Interviewer: The target is a cytosolic protein: MGLFNNMFGGNDKGNSKPEKKSHLNWIPLTDLNQLEEIKHLSKTEPVLIFKHSTRCGISSMVIKQFEKLFKEEHENLKVYYLDLLRYRIISDEVGYTFQVMHQSPQLIVVKNEVSVFNASHYDITLTDLTKFV

The starting nanobody, numbered sequentially, is: QVQLVESGGGLVQAGGSLRLSCAASGFTFPPVVERWYRQAPGKEREWVAAIFPGNGSTYYADSVKGRFTISRDNAKNTVYLQMNSLKPEDTAVYYCNVNVFIGRFSFYDYWGQGTQVTVSA

Modelled complex:
Amino acid sequence: MGLFNNMFGGNDKGNSKPEKKSHLNWIPLTDLNQLEEIKHLSKTEPVLIFKHSTRCGISSMVIKQFEKLFKEEHENLKVYYLDLLRYRIISDEVGYTFQVMHQSPQLIVVKNEVSVFNASHYDITLTDLTKFV
Amino acid sequence: QVQLVESGGGLVQAGGSLRLSCAASGFTFPPVVERWYRQAPGKEREWVAAIFPGNGSTYYADSVKGRFTISRDNAKNTVYLQMNSLKPEDTAVYYCNVNVFIGRFSFYDYWGQGTQVTVSA
């Protein structure tokens, strides 16, 4: 069983300390062809896209608070991680495909191939995940 | 060294079946998602199927749903694509793709070299 949900750190050590179990299972968004995957998944379940800038201190705090929102009932929720500094082309295509103005950090929720919710900055930490279970 | 080795491609008549394998070796981290893509001559690479090893969920492009099945053998660290009811438009090079998480937001994206599938009319 390949579980990565409790190994999210911010450094190259990938260190287990402080190790914390997380109910969020990140999926890297690193290839444009994954947008077709996201659209197909969204036909049967909500799909989340989190746009993150590793250069921004607010983004670092927001992503940590976002992870804390996830409980056991959210373990099957598909959450894509998009590194904005590495994958600008993918970020642009996400905005075009789902018709959402770019913000950083940004959460986008996709259902039936369209954006049904987005939030940016600190508003991400107030997201009510019960709407997507 | 991490390796993905596809096999099982070949020439088959329309209506026939093939099973592709993607044998993974050298991984020190569990995969997050395993996928098949395909690329026909002169076309962009397109997504075919995905399996999420964590909960076993599987997903398929509309063009192959009902005909193709993605699966994995955890003991062999091998991903399969069972392709049934093959059509000439399934002719392509099929690529195995694996995402592996190696730290906080550090991911590797591995690709095999591809295996040719040719479906004759």
């Amino acid at each position: 069983m390949g579980l990565f949900n409790n190994m999210f750190g911010g450094n190259d050590k990938g260190n287990s300390k402080p190790e914390k179990k997380s109910h969020l299972n990140w999926i890297p968004l690193t290839d444009l062809n994954q947008l077709e995957e996201i659209k197909h998944l969204s036909k049967t379940e909500p799909v989340l896209i989190f746009k993150h800038s590793t250069r921004c201190g607010i983004s670092s705090m927001v992503i940590k608070q976002f992870e804390k929102l996830f409980k056991e009932e959210h373990e099957n929720l598909k959450v894509y991680y998009l590194d904005l500094l590495r994958y600008r082309i993918i970020s642009d295509e996400v905005g075009y495909t789902f018709q959402v103005m770019h913000q950083s950090p940004q959460l986008i929720v996709v259902k039936n191939e369209v954006s049904v919710f987005n939030a940016s900055h600190y508003d991400i930490t107030l997201t009510d995940l019960t709407k997507f279970v | 060294q991490v390796q993905l080795v596809e096999s099982g491609g070949g020439l088959v008549q329309a209506g026939g079946s093939l099973r592709l394998s993607c044998a993974a070796s050298g991984f020190t981290f569990p995969p997050v998602v395993e996928r098949w893509y395909r690329q026909a001559p002169g076309k962009e690479r397109e997504w075919v199927a995905a399996i999420f090893p964590g909960n076993g969920s599987t997903y398929y492009a509309d063009s192959v749903k009902g005909r193709f099945t993605i699966s994995r053998d955890n003991a062999k660290n091998t991903v399969y694509l069972q392709m049934n009811s093959l059509k000439p438009e399934d002719t392509a090079v099929y690529y195995c793709n694996v995402n592996v998480f190696i730290g906080r937001f550090s991911f590797y994206d591995y690709w095999g070299q591809g295996t040719q599938v040719t479906v004759s009319a």

Designer: All structures and binding outcomes here are computed predictions, not assay measurements.

Interviewer: Does Pro31Trp + Phe107Trp hurt binding?

Designer: No, predicted binding is essentially unchanged, so the starting design remains our reference. In CDR3, Trp107 keeps phenylalanine's contact with target Pro28 and adds Trp26 and Tyr81, without evident benefit. CDR1 position 31 makes no lasting contact either way.

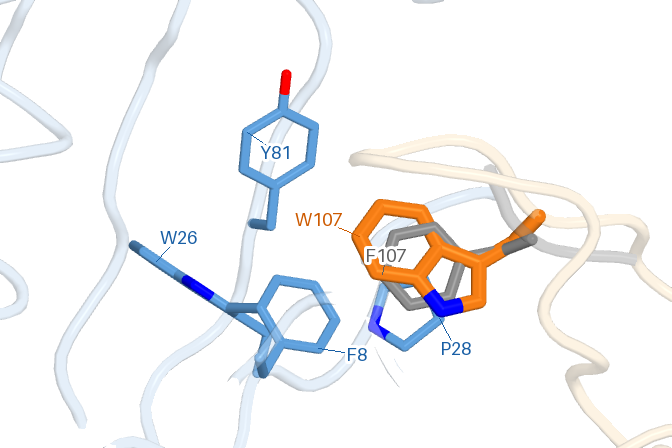
Phe107Trp near target Trp26, Pro28 and Tyr81, with the old side chain gray, the new orange and target residues blue. These views use one predicted model apiece and draw its polar contacts as dashes; only those that persist from model to model count as bonds in the text.

Interviewer: Does Ser57Arg + Phe105Trp hold the target more firmly?

Designer: No, far less firmly, with no reliable pose predicted. CDR2's Ser57 grazes target Lys78, which might repel arginine. CDR3's Phe105 lies against target Trp26, Ile63 and Tyr81, where tryptophan might not fit.

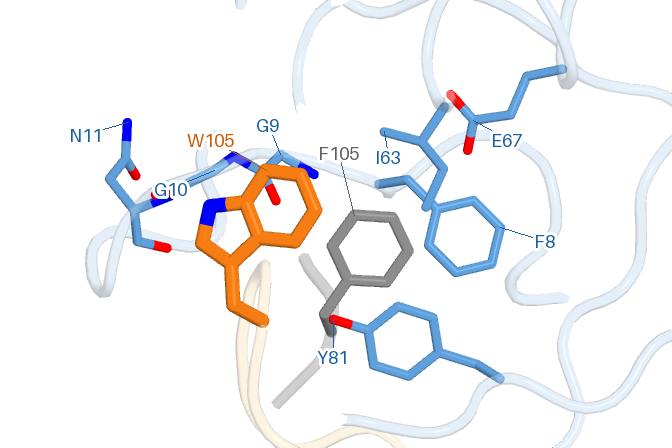
Phe105Trp, overlaid on the earlier pose, near target Ile63 and Tyr81.

Interviewer: What's your estimate for Asn99Asp + Phe105Pro?

Designer: Much weaker binding, by this estimate, and no dependable pose. Aspartate puts a charge where CDR3's Asn99 meets target Pro28, while proline removes an aromatic ring and constrains the loop. Either could be responsible.

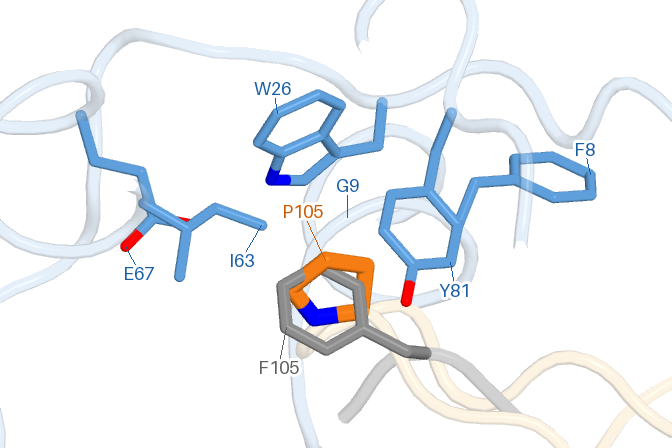
Phe105Pro near target Trp26, Ile63 and Tyr81.

Interviewer: Does Val33Ile + Phe52Ile undermine the reference?

Designer: Yes, severely: the prediction finds no convincing pose. CDR1's Val33 only brushes target Ile27, but CDR2's Phe52 covers Ile27, Leu41 and Lys78. Isoleucine may not replace that broad ring, though neither mutation appears alone.

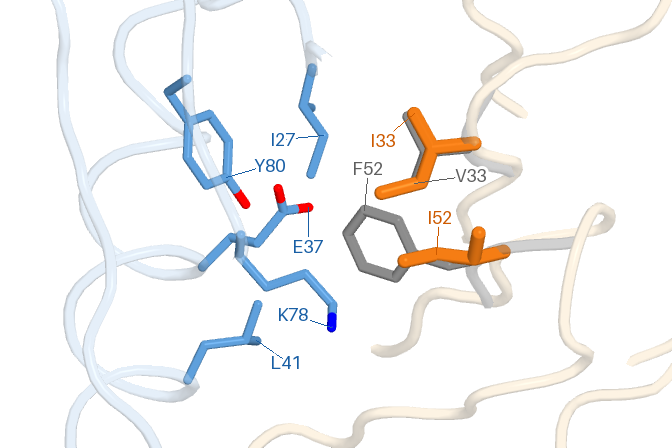
Val33Ile + Phe52Ile near target Ile27, Leu41 and Lys78.

Interviewer: Does Phe105Leu hurt?

Designer: No, it helps predicted binding and becomes the reference. Leucine retains the contacts with target Trp26, Ile63 and Tyr81, and binder Phe107 now reaches Trp26 and Tyr81 too. Binder Arg104 loses its salt bridge to target Glu67, but the smaller side chain may let the loop settle better.

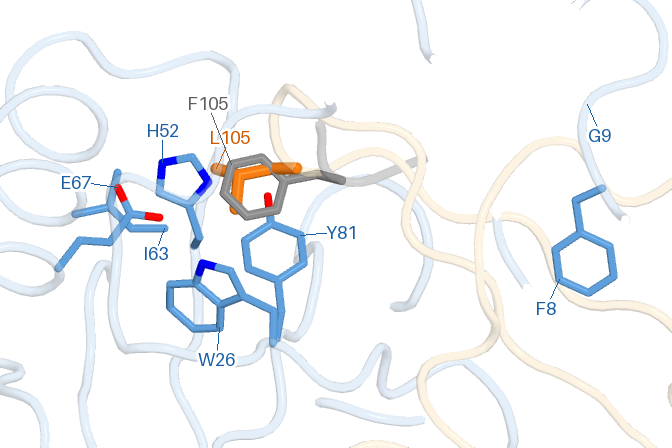
Phe105Leu near target Trp26, Ile63 and Tyr81.

Interviewer: Is the target bound more firmly with Asn99Gln + Asp109Gln?

Designer: Yes, more firmly in the prediction, and both carry forward. The longer Gln99 still rests on target Pro28 and adds hydrogen bonds to its backbone, Thr30 and Gln34. Gln109, also in CDR3, makes only glancing contacts but removes a negative charge near target Asp31. Binder Arg104 also regains its salt bridge.

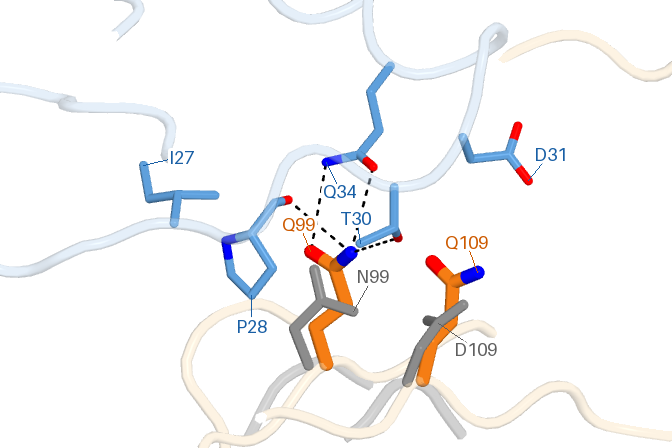
Asn99Gln + Asp109Gln near target Pro28, Thr30, Asp31 and Gln34.

Interviewer: Would Gly54Asn + Asn55Asp + Arg104Tyr strengthen, weaken or preserve binding?

Designer: Strengthen it, by this estimate, making this the reference. In CDR2, Asn54 brushes target Asn25 and Glu75, while Asp55 trades a hydrogen bond to target Asn76 for packing there and a salt bridge to Lys78. Binder Ser57 replaces Tyr59 in hydrogen bonding to that lysine. Tyr104 swaps arginine's salt bridge with target Glu67 for a hydrogen bond and lies against Lys64 and Glu67. The three share the credit.

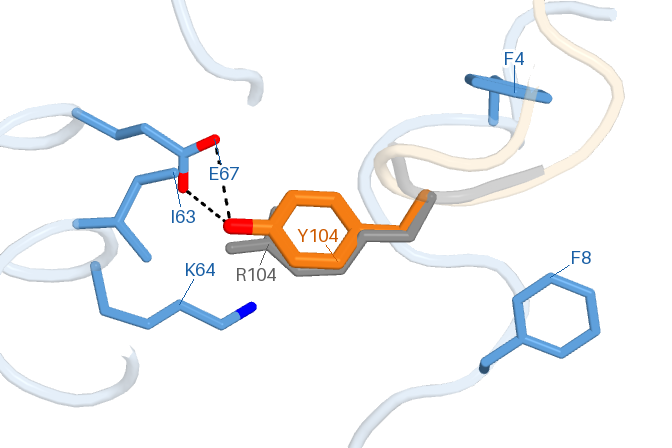
Arg104Tyr near target Lys64 and Glu67.

Interviewer: Does Arg35Trp undermine what the reference does well?

Designer: Yes, predicted binding is far worse, without a trustworthy pose. CDR1's Arg35 sits against target Gln34 and forms a salt bridge with Glu37. Bulky, neutral tryptophan cannot pair with that charge, which probably explains the loss.

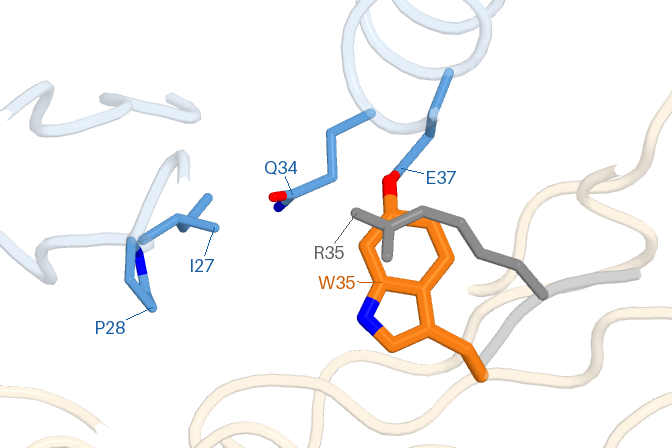
Arg35Trp near target Gln34 and Glu37.

Interviewer: Does Phe29Met + Phe52Leu + Gly103Ile hurt?

Designer: Yes, badly, and the modelled pose shifts. Leu52 keeps target Lys78 but loses Ile27 and Leu41, again suggesting the ring matters. Binder Ser57 loses its hydrogen bond too. CDR1 position 29 moves from target Phe4 to Met7, and CDR3 position 103 remains uninvolved.

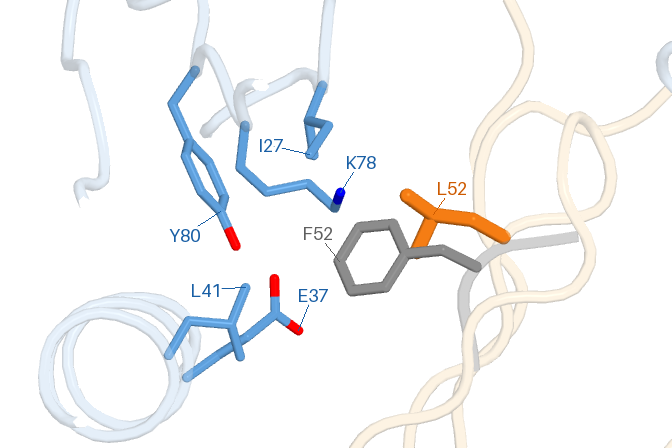
Phe52Leu near target Ile27, Leu41 and Lys78.

Interviewer: Does Phe52Gly + Tyr59Leu + Phe101His give a firmer hold?

Designer: No, a far looser one is predicted, in a shifted pose. Gly52 has no side chain to cover the target. CDR2's Leu59 meets target His40 and Leu41 but loses Lys78 and tyrosine's hydrogen bond to Glu45. In CDR3, Phe101 rests on target Trp26 and Pro28, whereas His101 only skims Met7 and Trp26.

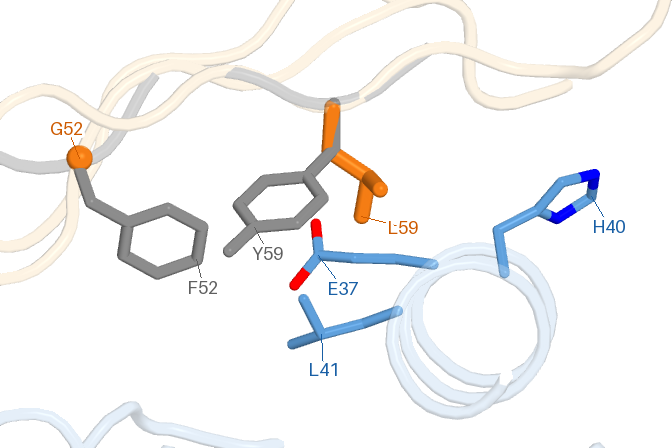
Phe52Gly + Tyr59Leu, with the old binder overlaid on the new pose, near target His40 and Leu41.

Interviewer: How do you rate Pro30Tyr + Gln99Tyr?

Designer: It greatly weakens predicted binding. CDR1's Tyr30 gains contact with target Phe4. Tyr99 keeps the hydrogen bond to target Thr30 but loses those to Gln34 and the Pro28 backbone, perhaps because one hydroxyl cannot replace an amide. Binder Phe101 and Phe107 also lose target Trp26 and Tyr81, respectively.

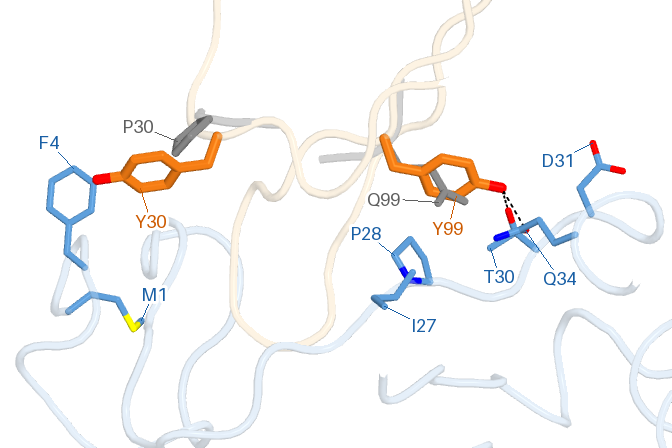
Pro30Tyr + Gln99Tyr near target Phe4, Pro28, Thr30 and Gln34.

Interviewer: Does Gln99Leu + Phe101Arg + Tyr104Arg undermine the reference?

Designer: Yes, heavily, and the predicted pose moves. Leu99 still touches target Pro28, but its side chain cannot hydrogen bond. Arg101 gives up phenylalanine's packing on target Trp26 and Pro28. Arg104 restores the salt bridge to target Glu67, apparently too little to compensate.

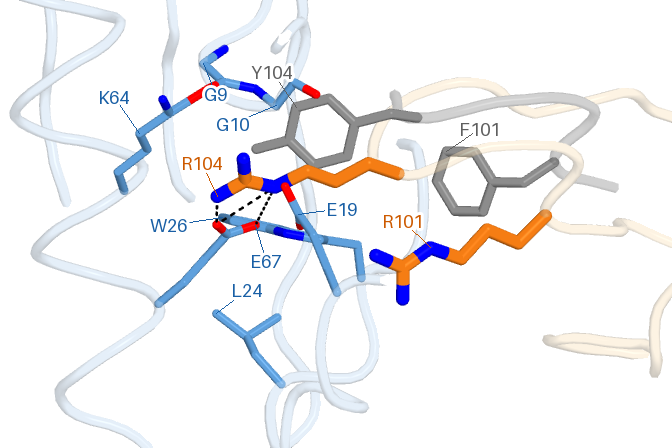
Phe101Arg + Tyr104Arg near target Trp26, Lys64 and Glu67.

Interviewer: Does Val32Ile + Pro53Ala hurt?

Designer: No, computed binding is about the same, so the reference stays. The pose shifts, and CDR1 position 32 trades target Ile27 for Pro28, one nonpolar partner for another. CDR2 position 53 has no consistent contact before or after.

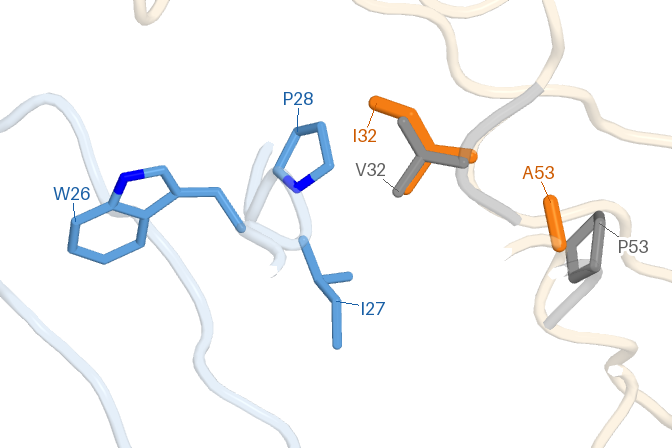
Val32Ile + Pro53Ala near target Ile27 and Pro28.

Interviewer: Is the target held more firmly with Arg35Ile + Gly103Phe?

Designer: No, far less firmly, in a different predicted pose. Ile35 leaves target Gln34 and Glu37 for Tyr122, and position 103 still makes no stable contact. As with tryptophan, losing the salt bridge is the likely problem.

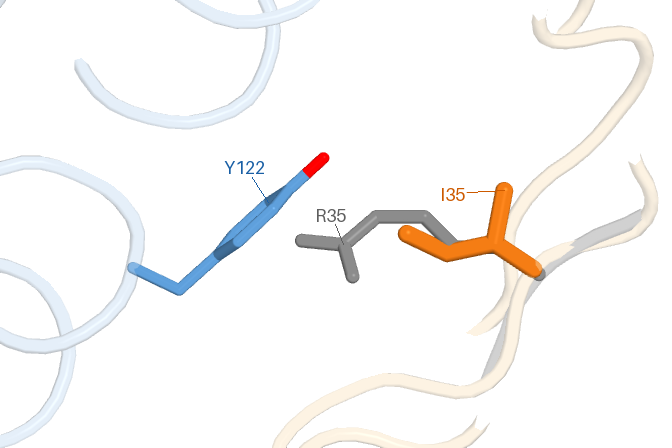
Arg35Ile, with the old binder overlaid on the new pose, near target Tyr122.

Interviewer: And your estimate for Leu105Ser + Ser106Glu?

Designer: It strengthens predicted binding and becomes the reference. The mutated residues' contacts don't explain why: Ser105 gives up target Trp26 and Tyr81 and just grazes Thr54, while position 106 stays uninvolved. But the pose shifts: binder Phe101 gains target Tyr81, Tyr104 gains His52, and Asn54 hydrogen bonds to the Glu75 backbone, though Gln109 loses a bond to Thr30. Perhaps serine makes room for neighboring rings, but its effect isn't separated from glutamate's.

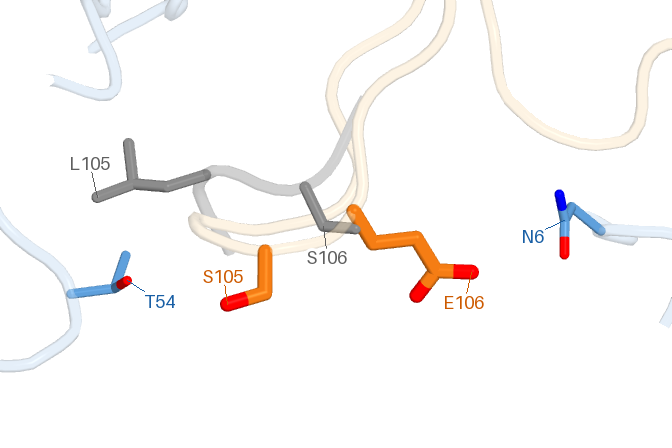
Leu105Ser + Ser106Glu, with the old binder overlaid on the new pose, near target Asn6 and Thr54.

Interviewer: Does Phe29Arg undermine the reference?

Designer: No, it keeps pace in the prediction and isn't retained. Neither side chain makes lasting target contact in this pose, which probably explains the tolerance.

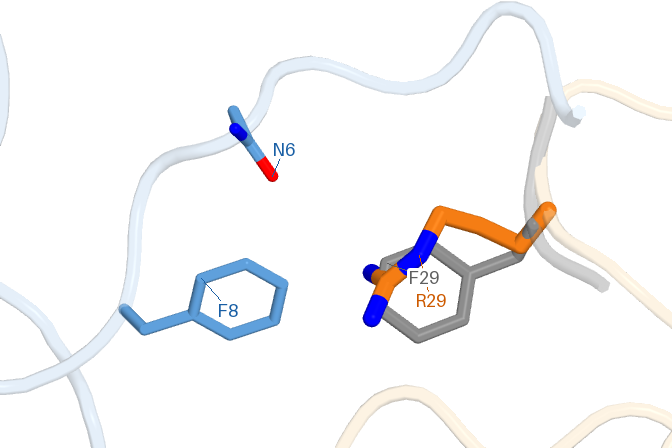
Phe29Arg near target Asn6 and Phe8.

Interviewer: Which design is best overall?

Designer: The one carrying Gly54Asn + Asn55Asp + Asn99Gln + Arg104Tyr + Phe105Ser + Ser106Glu + Asp109Gln, confidently modelled and predicted to bind far better than the start: QVQLVESGGGLVQAGGSLRLSCAASGFTFPPVVERWYRQAPGKEREWVAAIFPNDGSTYYADSVKGRFTISRDNAKNTVYLQMNSLKPEDTAVYYCNVQVFIGYSEFYQYWGQGTQVTVSA

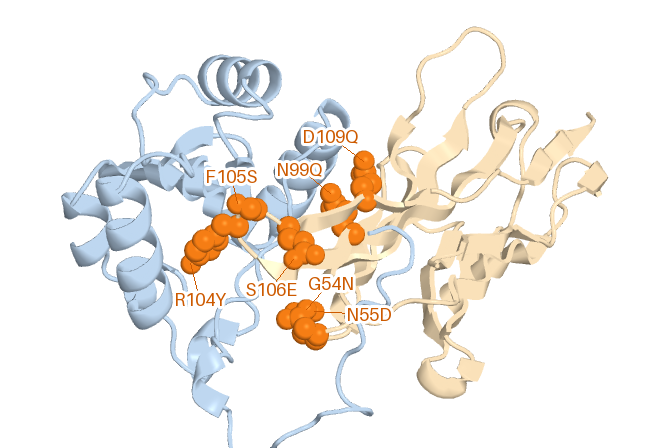
The final complex, with the target pale blue, the binder pale orange and side chains differing from the start as orange spheres.

Interviewer: What does this target want from a binder?

Designer: The predictions favor matched charges: binder Arg35 with target Glu37, and Asp55 with Lys78. They favor Phe52 over target Ile27 and Leu41, Tyr59 beside Glu45, and Gln99's amide among Pro28, Thr30 and Gln34. Binder Phe101, Tyr104 and Phe107 supply rings around target Tyr81, with something smaller than phenylalanine at 105. The unvaried framework residues Tyr37, Trp47 and Asp62 meet target Asn33, Glu37 and Lys43, respectively.

They argue against replacing binder Arg35 with a hydrophobic residue, shrinking Phe52, giving up Gln99's amide or making Phe101 polar. Tryptophan and proline at 105 also look unpromising. Apart from the Arg35 warning, these cautions rest entirely on combined mutations, so they are less certain.